The surface this binder covers is a helix and the adjoining loop of an endonuclease domain-containing protein from Bacillaceae. The helix presents polar and hydrophobic side chains, and the loop offers backbone for hydrogen bonding.

Target sequence: MERRLYNALVLNGYCVQTQVKCGPYRIDLVIGKLAIECDGKASHSFPSQKAHDRKKDAYLRKQGYKVVRISGNSIVNRMPQVLKRVKTRLN

Starting minibinder, 67 residues: SMFKIMRAADIREYYRVRAKALKYIALSEAEASSGYDGKINRYVAEANKALERIQRLNRLIAEEENQ

Here is the predicted structure of the unmutated complex.
Amino acid sequence: MERRLYNALVLNGYCVQTQVKCGPYRIDLVIGKLAIECDGKASHSFPSQKAHDRKKDAYLRKQGYKVVRISGNSIVNRMPQVLKRVKTRLN
Amino acid sequence: SMFKIMRAADIREYYRVRAKALKYIALSEAEASSGYDGKINRYVAEANKALERIQRLNRLIAEEENQ
């Protein structure tokens, strides 16, 4: 859940922006140049959905973002590991 | 590193507001199971207020570290 991750990141000292527009896309959470995409429920692996994600990621990387995708299951069950991933990607 | 650019009073305020945010988040989650919407809305509002203050402090710290 996106709000749960936002709260955890702010409580851990990060300056977090939400719903950041970048060209034709909106980024769920941003810390500096780290784009954090919250996947909701387990998503289907349909080719069209993967292709959309690849296009979005390529565009964001072209704009200077690092992109991390974090599952809702990780947010609910493995928040310490999520926070470690964010810290590592910001270094 | 956060302590390098904050006065002691600011550090105490930061942790006090952080504790308030944690308290109201926990209260809002506990009340969600009871279905009493009035208290949930108040707890969420208090949590958001504290988180906004934490965000401003985080931003100031980040700006000082970039100078």
């Amino acid at each position: 859940m996106e709000r749960r991750l936002y709260n955890a990141l702010v409580l851990n000292g990060y300056c977090v922006q939400t719903q950041v527009k970048c060209g034709p896309y909106r980024i769920d959470l941003v810390i500096g140049k780290l784009a954090i995409e919250c996947d909701g429920k387990a998503s289907h692996s349909f080719p069209s959905q993967k292709a959309h994600d690849r296009k979005k990621d390529a565009y964001l990387r072209k704009q200077g973002y690092k992109v991390v995708r974090i599952s809702g299951n990780s947010i609910v069950n493995r928040m310490p590991q999520v926070l470690k991933r964010v810290k590592t990607r910001l270094n | 590193s956060m302590f390098k650019i904050m006065r002691a009073a600011d550090i105490r305020e930061y942790y006090r507001v952080r504790a308030k945010a944690l308290k109201y988040i926990a209260l809002s989650e506990a009340e969600a199971s009871s279905g009493y919407d009035g208290k949930i809305n108040r707890y969420v509002a208090e949590a958001n207020k504290a988180l906004e203050r934490i965000q401003r402090l985080n931003r100031l710290i980040a700006e000082e570290e970039n100078q």

All structures and binding outcomes here are computed rather than measured.

The binder's first helix meets target N7 and L11, while its second runs from target R3 to the loop at G13 through V16. Each mutant is made from the incumbent, the best design so far, and compared with it.

## Mutant 1

Problem: Binder L22 touches target L11, L51 touches N7, V10 and L11, I54 touches V10, and Q55 hydrogen-bonds to Y6 and the V16 backbone. Is predicted binding lost with L22->R, L51->Q, I54->F and Q55->F?

Solution: Yes, it declines, and the binder cannot be placed reliably. Polar replacements for leucine may suit this hydrophobic patch poorly, but no single mutation can be blamed.

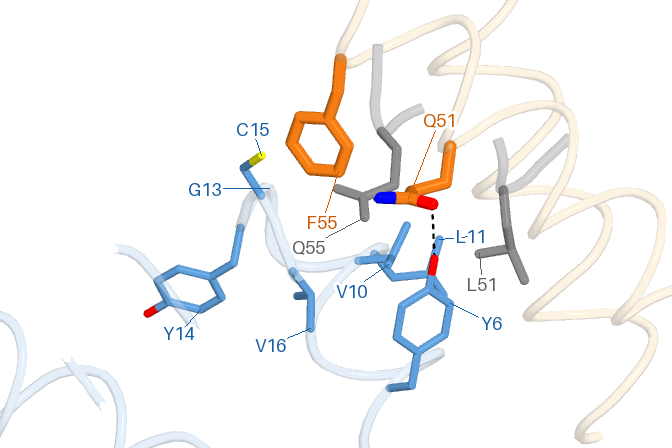
Q55->F and L51->Q near target Y6, V10 and L11, with old side chains gray, new ones orange and target residues blue. These views use one predicted model apiece and draw its polar contacts as dashes; only those that persist from model to model count as bonds in the text.

## Mutant 2

Problem: Binder A62 and E64, on the second helix, make no lasting target contact. True or false: A62->Q with E64->L is predicted to favor binding.

Solution: True, and both are carried forward. Q62 reaches target C15 while L64 stays unengaged, so glutamine's length may help, though neither mutation is tested alone.

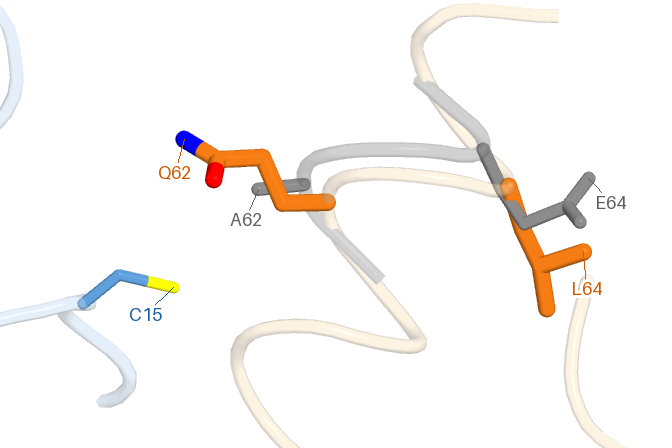
A62->Q and E64->L, with target C15.

## Mutant 3

Problem: Binder N58 hydrogen-bonds to the backbone of target V10 and Y14, and binder R59 rests against target C15. Does N58->H with R59->I help or harm modelled binding?

Solution: It harms. H58 retains only target G13 and I59 grazes C15. Losing asparagine's hydrogen bonds probably outweighs new packing elsewhere against target R3 and Y6.

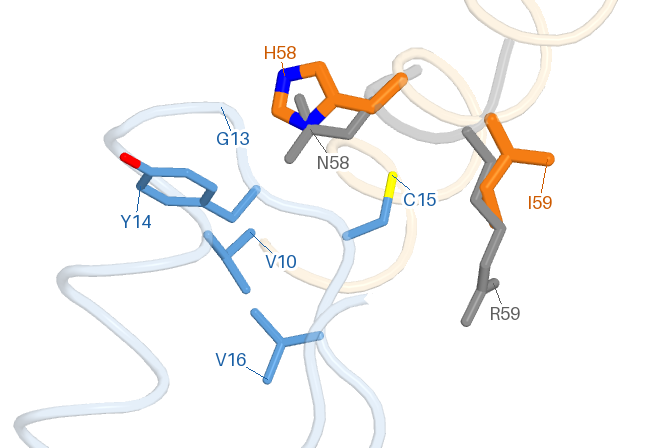
N58->H and R59->I, with target V10, G13, Y14 and C15.

## Mutant 4

Problem: Binder R18, on the first helix, brushes target L11, while L51 covers target N7, V10 and L11. How would R18->F with L51->Q change predicted engagement?

Solution: It weakens engagement greatly, leaving no dependable pose. Burying glutamine's amide against hydrophobic residues may be costly, but either mutation could be responsible.

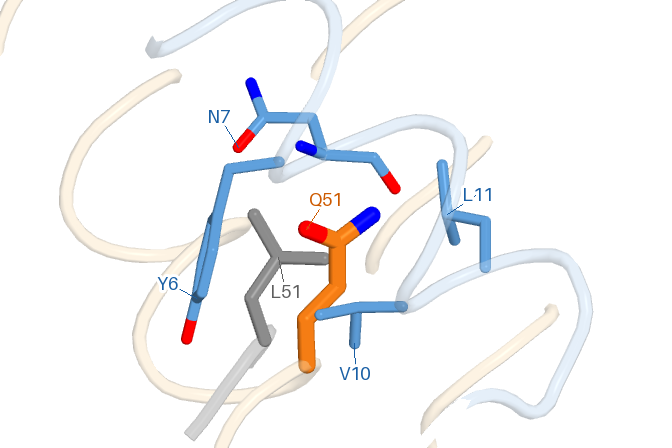
L51->Q overlaid on the earlier pose, with target N7, V10 and L11.

## Mutant 5

Problem: Binder D10, on the first helix, has no stable target contact. Is predicted binding lost with D10->Y?

Solution: Yes, it declines. Y10 also finds no partner. Binder Y14 gains a hydrogen bond to the target L11 backbone, but I25 leaves target N7 and Q55 loses its bond to target Y6, suggesting an indirect effect.

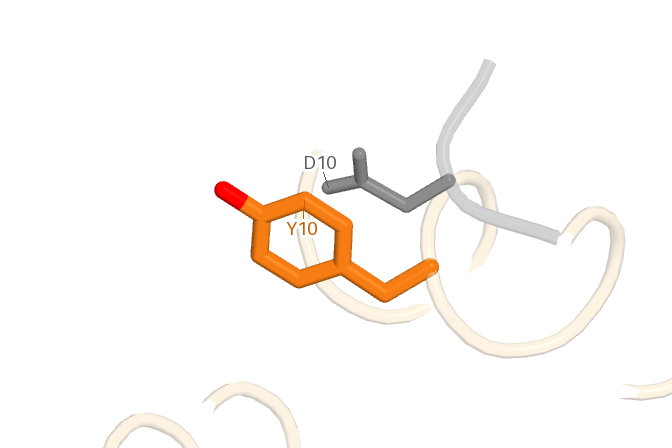
D10->Y, with no target residue near enough to draw.

## Mutant 6

Problem: Binder L51 sits against target N7, V10 and L11, and Q62 against target C15. True or false: L51->F with Q62->V is expected to favor binding.

Solution: False; the pair strongly disfavors predicted binding, and no credible complex emerges. Phenylalanine may be too bulky here, although shortening residue 62 could contribute.

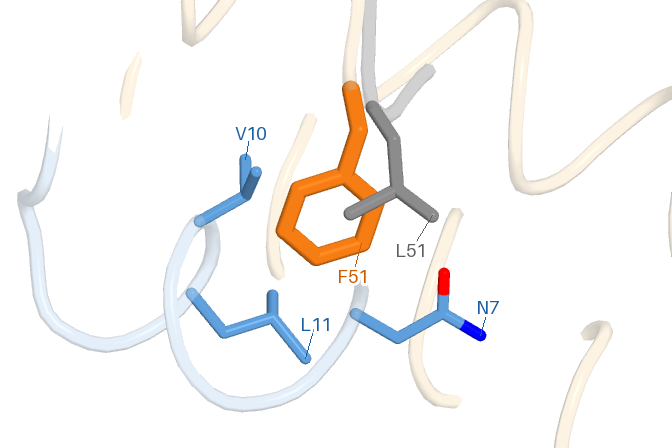
L51->F overlaid on the earlier pose, with target N7, V10 and L11.

## Mutant 7

Problem: Binder R18 only grazes target L11. Does R18->V help or harm modelled binding?

Solution: It harms severely, and the pose becomes uncertain. So faint a contact does not explain this, though the arginine's hydrogen bond to the L11 backbone in the starting design suggests a role valine cannot fill.

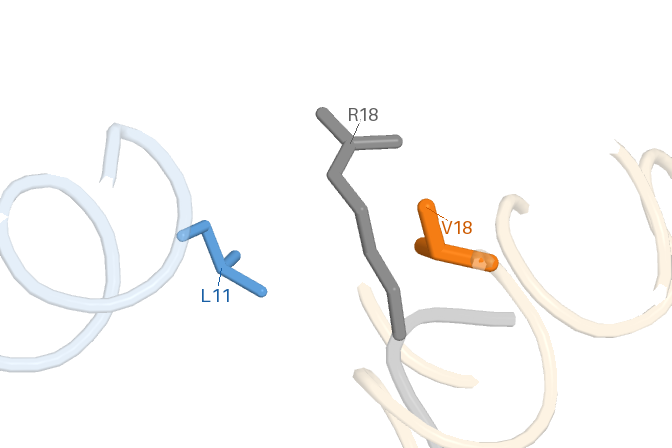
R18->V, with target L11.

## Mutant 8

Problem: Binder R18 and L51 meet the target helix, while Q55 and N58 hydrogen-bond to both helix and loop. How would R18->T, L51->Y, Q55->K and N58->V change predicted engagement?

Solution: They weaken it greatly, with no reliable placement. Removing the arginine, crowding position 51 and discarding both amides are all plausible causes.

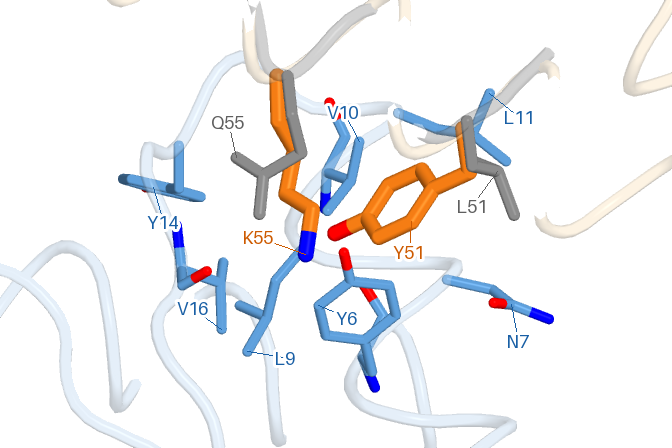
L51->Y and Q55->K overlaid on the earlier pose, with target Y6, V10, L11 and V16.

## Mutant 9

Problem: Binder L51 lies against target N7, V10 and L11. Is predicted binding lost with L51->V?

Solution: No, it rises greatly, and this mutant becomes the incumbent. V51 keeps those contacts and adds target Y6. Binder A21 and I54 reach target L11, and E52 replaces Q55 in hydrogen-bonding to Y6. A smaller hydrophobic side chain probably lets the helices settle closer.

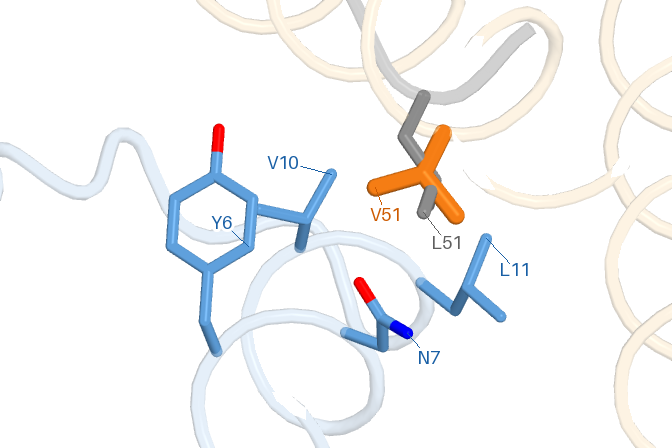
L51->V, with target Y6, N7, V10 and L11.

## Mutant 10

Problem: Binder Y14 skims target V10 and G13, while Q55 touches target V10 and V16 and hydrogen-bonds to the latter's backbone. True or false: Y14->R with Q55->N is predicted to favor binding.

Solution: False; predicted binding falls sharply. With no trustworthy pose, there are no contacts to explain why.

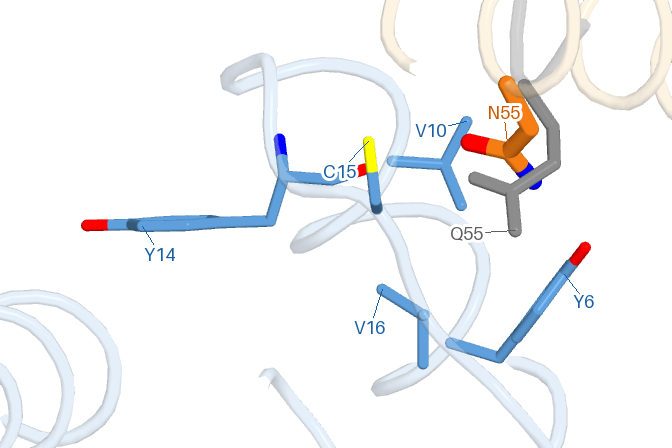
Q55->N overlaid on the earlier pose, with target Y6, V10 and V16.

## Mutant 11

Problem: On the binder's first helix, Y14 skims target V10 and G13, and Y15 has no steady partner. Does Y14->R with Y15->K help or harm modelled binding?

Solution: Neither, really, so the incumbent stays. R14 brushes target G13, and binder A21, L22 and V51 lose target L11. Both tyrosines appear dispensable.

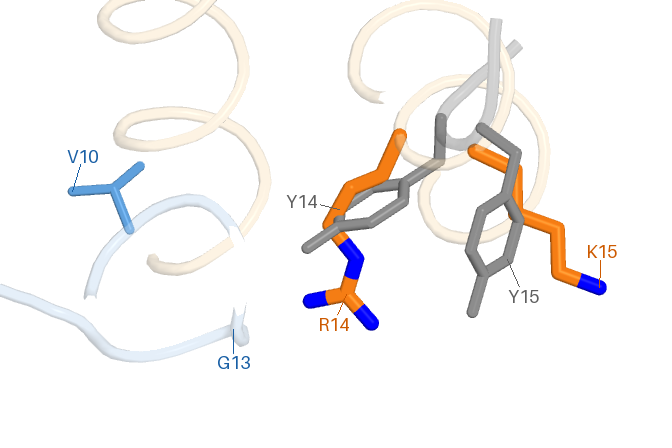
Y14->R and Y15->K, with target V10 and G13.

## Mutant 12

Problem: Binder R59 leans on target C15. How would R59->K change predicted engagement?

Solution: It leaves engagement about the same and is not kept. K59 still meets C15, and binder N48 gains a hydrogen bond to target R3. One long, positive side chain seems to substitute for another.

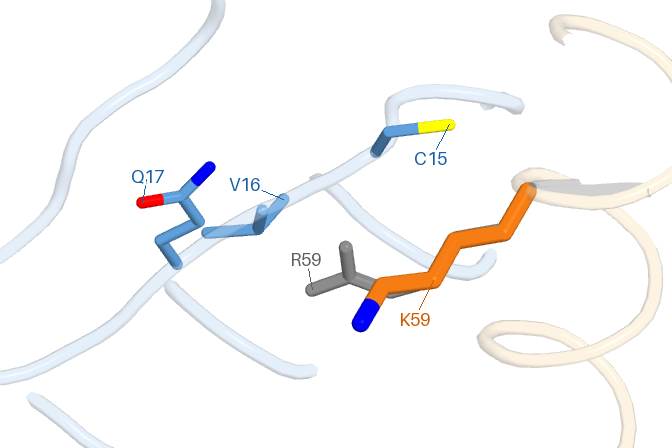
R59->K, with target C15, V16 and Q17.

## Mutant 13

Problem: Binder M6 and E46 lack steady target contacts, Y14 grazes target V10 and G13, and Q55 engages target V10 and V16. Is predicted binding lost with M6->Q, Y14->R, E46->K and Q55->N?

Solution: No, it improves, and all four are carried forward. N55 hydrogen-bonds to target Y6 and the V16 backbone, while Q6, R14 and K46 have no steady partners. Binder N48 gains packing against target R3, but A21, L22 and V51 leave target L11. The shorter amide may bridge helix and loop well, yet Y14->R with Q55->N fares badly in mutant 10. The contacts do not explain how adding M6->Q and E46->K reverses that.

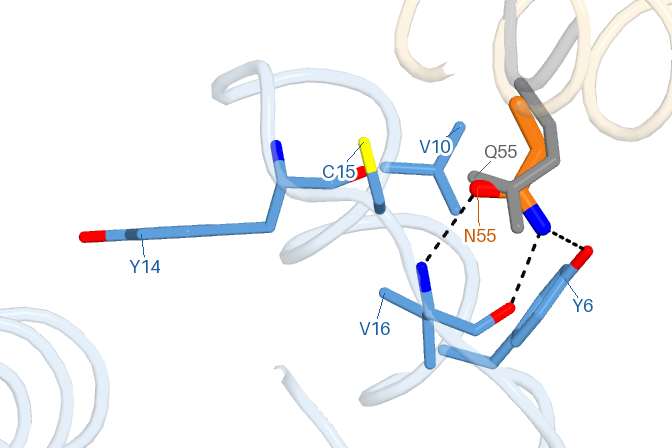
Q55->N, with target Y6, V10 and V16.

## Mutant 14

Problem: Binder K20 and L27 make no lasting target contact, V51 meets target Y6, N7 and V10, and R59 grazes target C15. True or false: K20->I, L27->K, V51->L and R59->E together are expected to favor binding.

Solution: False; they disfavor predicted binding. E59 rests on target C15, but L51 meets only N7 and L11. Binder N48 loses target R3, and E52 its bond to target Y6. This fits a preference for valine at 51, though the other mutations may contribute.

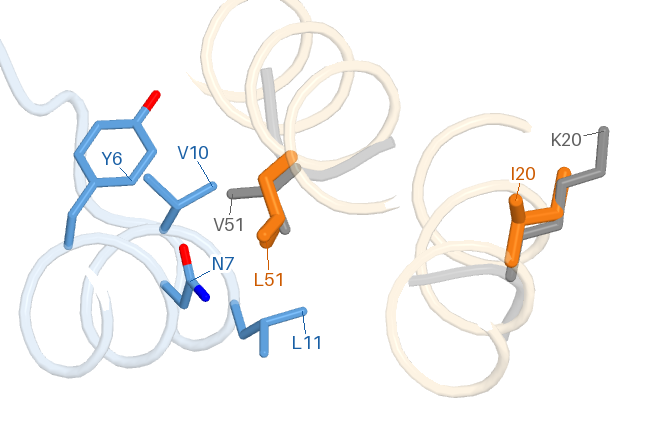
V51->L and K20->I, with target Y6, N7, V10 and L11.

## Mutant 15

Problem: Binder N55 hydrogen-bonds to target Y6 and V16, and N58 to target V10 and Y14. Does N55->R with N58->F help or harm modelled binding?

Solution: It harms greatly, and no convincing pose remains. These larger side chains probably cannot reproduce the amides' close fit to the target backbone.

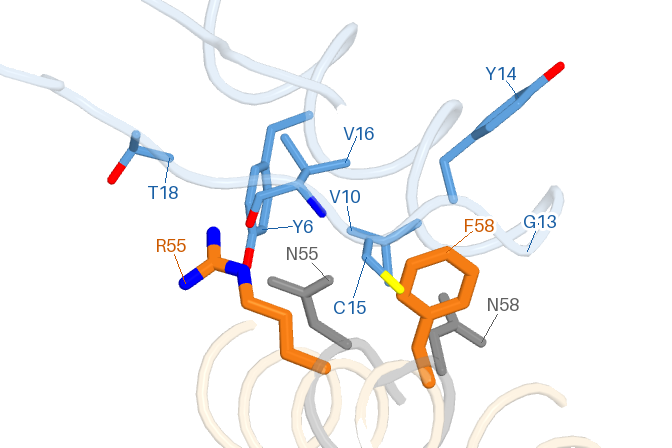
N55->R and N58->F overlaid on the earlier pose, with target Y6, V10, Y14 and V16.

## Mutant 16

Problem: Binder Y15 has no steady partner, and R59 just brushes target C15. How would Y15->K with R59->K change predicted engagement?

Solution: It is essentially unchanged, so the incumbent stays. K15 is unengaged and K59 skims target C15, suggesting that both positions are peripheral.

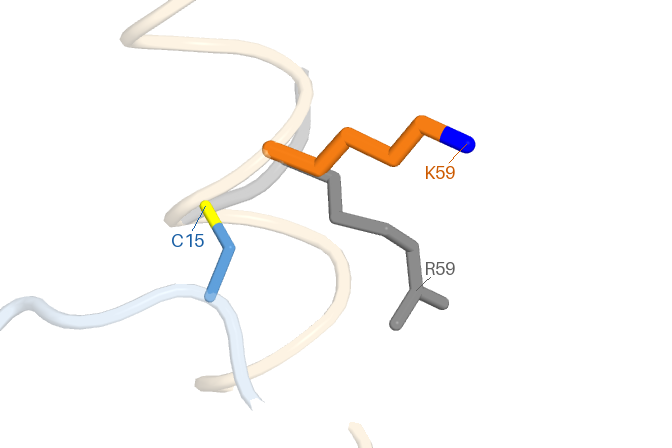
R59->K, with target C15.

## What the predictions favor

The best design is mutant 13, with a confidently modelled interface and far better predicted binding than the start. It carries M6->Q, Y14->R, E46->K, L51->V, Q55->N, A62->Q and E64->L.

Final sequence: SMFKIQRAADIRERYRVRAKALKYIALSEAEASSGYDGKINRYVAKANKAVERINRLNRLIQELENQ

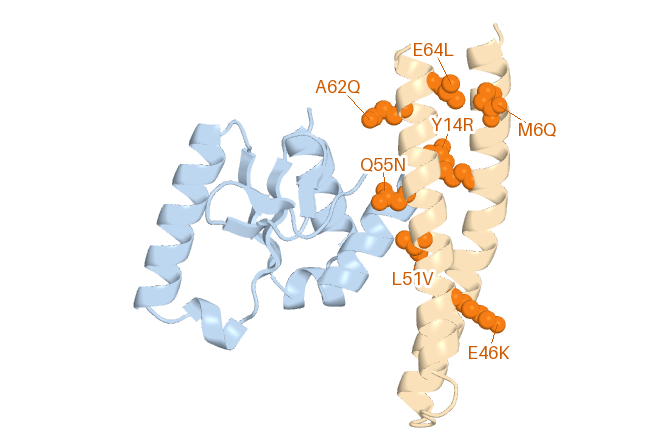
The final complex, with the target pale blue, the binder pale orange and side chains that differ from the start as orange spheres.

The predictions favor an interface carried by the binder's second helix. The clearest preference is a compact hydrophobic valine at 51, against target Y6, N7 and V10, with I54 also covering V10. Amides at 55 and 58 supply hydrogen bonds to the target backbone, although asparagine's success at 55 depends on the accompanying mutations. Around this core, binder E52 bonds to target Y6, while I25, N48 and Q62 meet target N7, R3 and C15, respectively. Position 59 accepts arginine or lysine.

The predictions also favor keeping binder R18 and D10, despite their scant contacts. Judging from mutants with several changes, they argue against aromatic or polar residues at 51 and against giving up the amides at 55 and 58.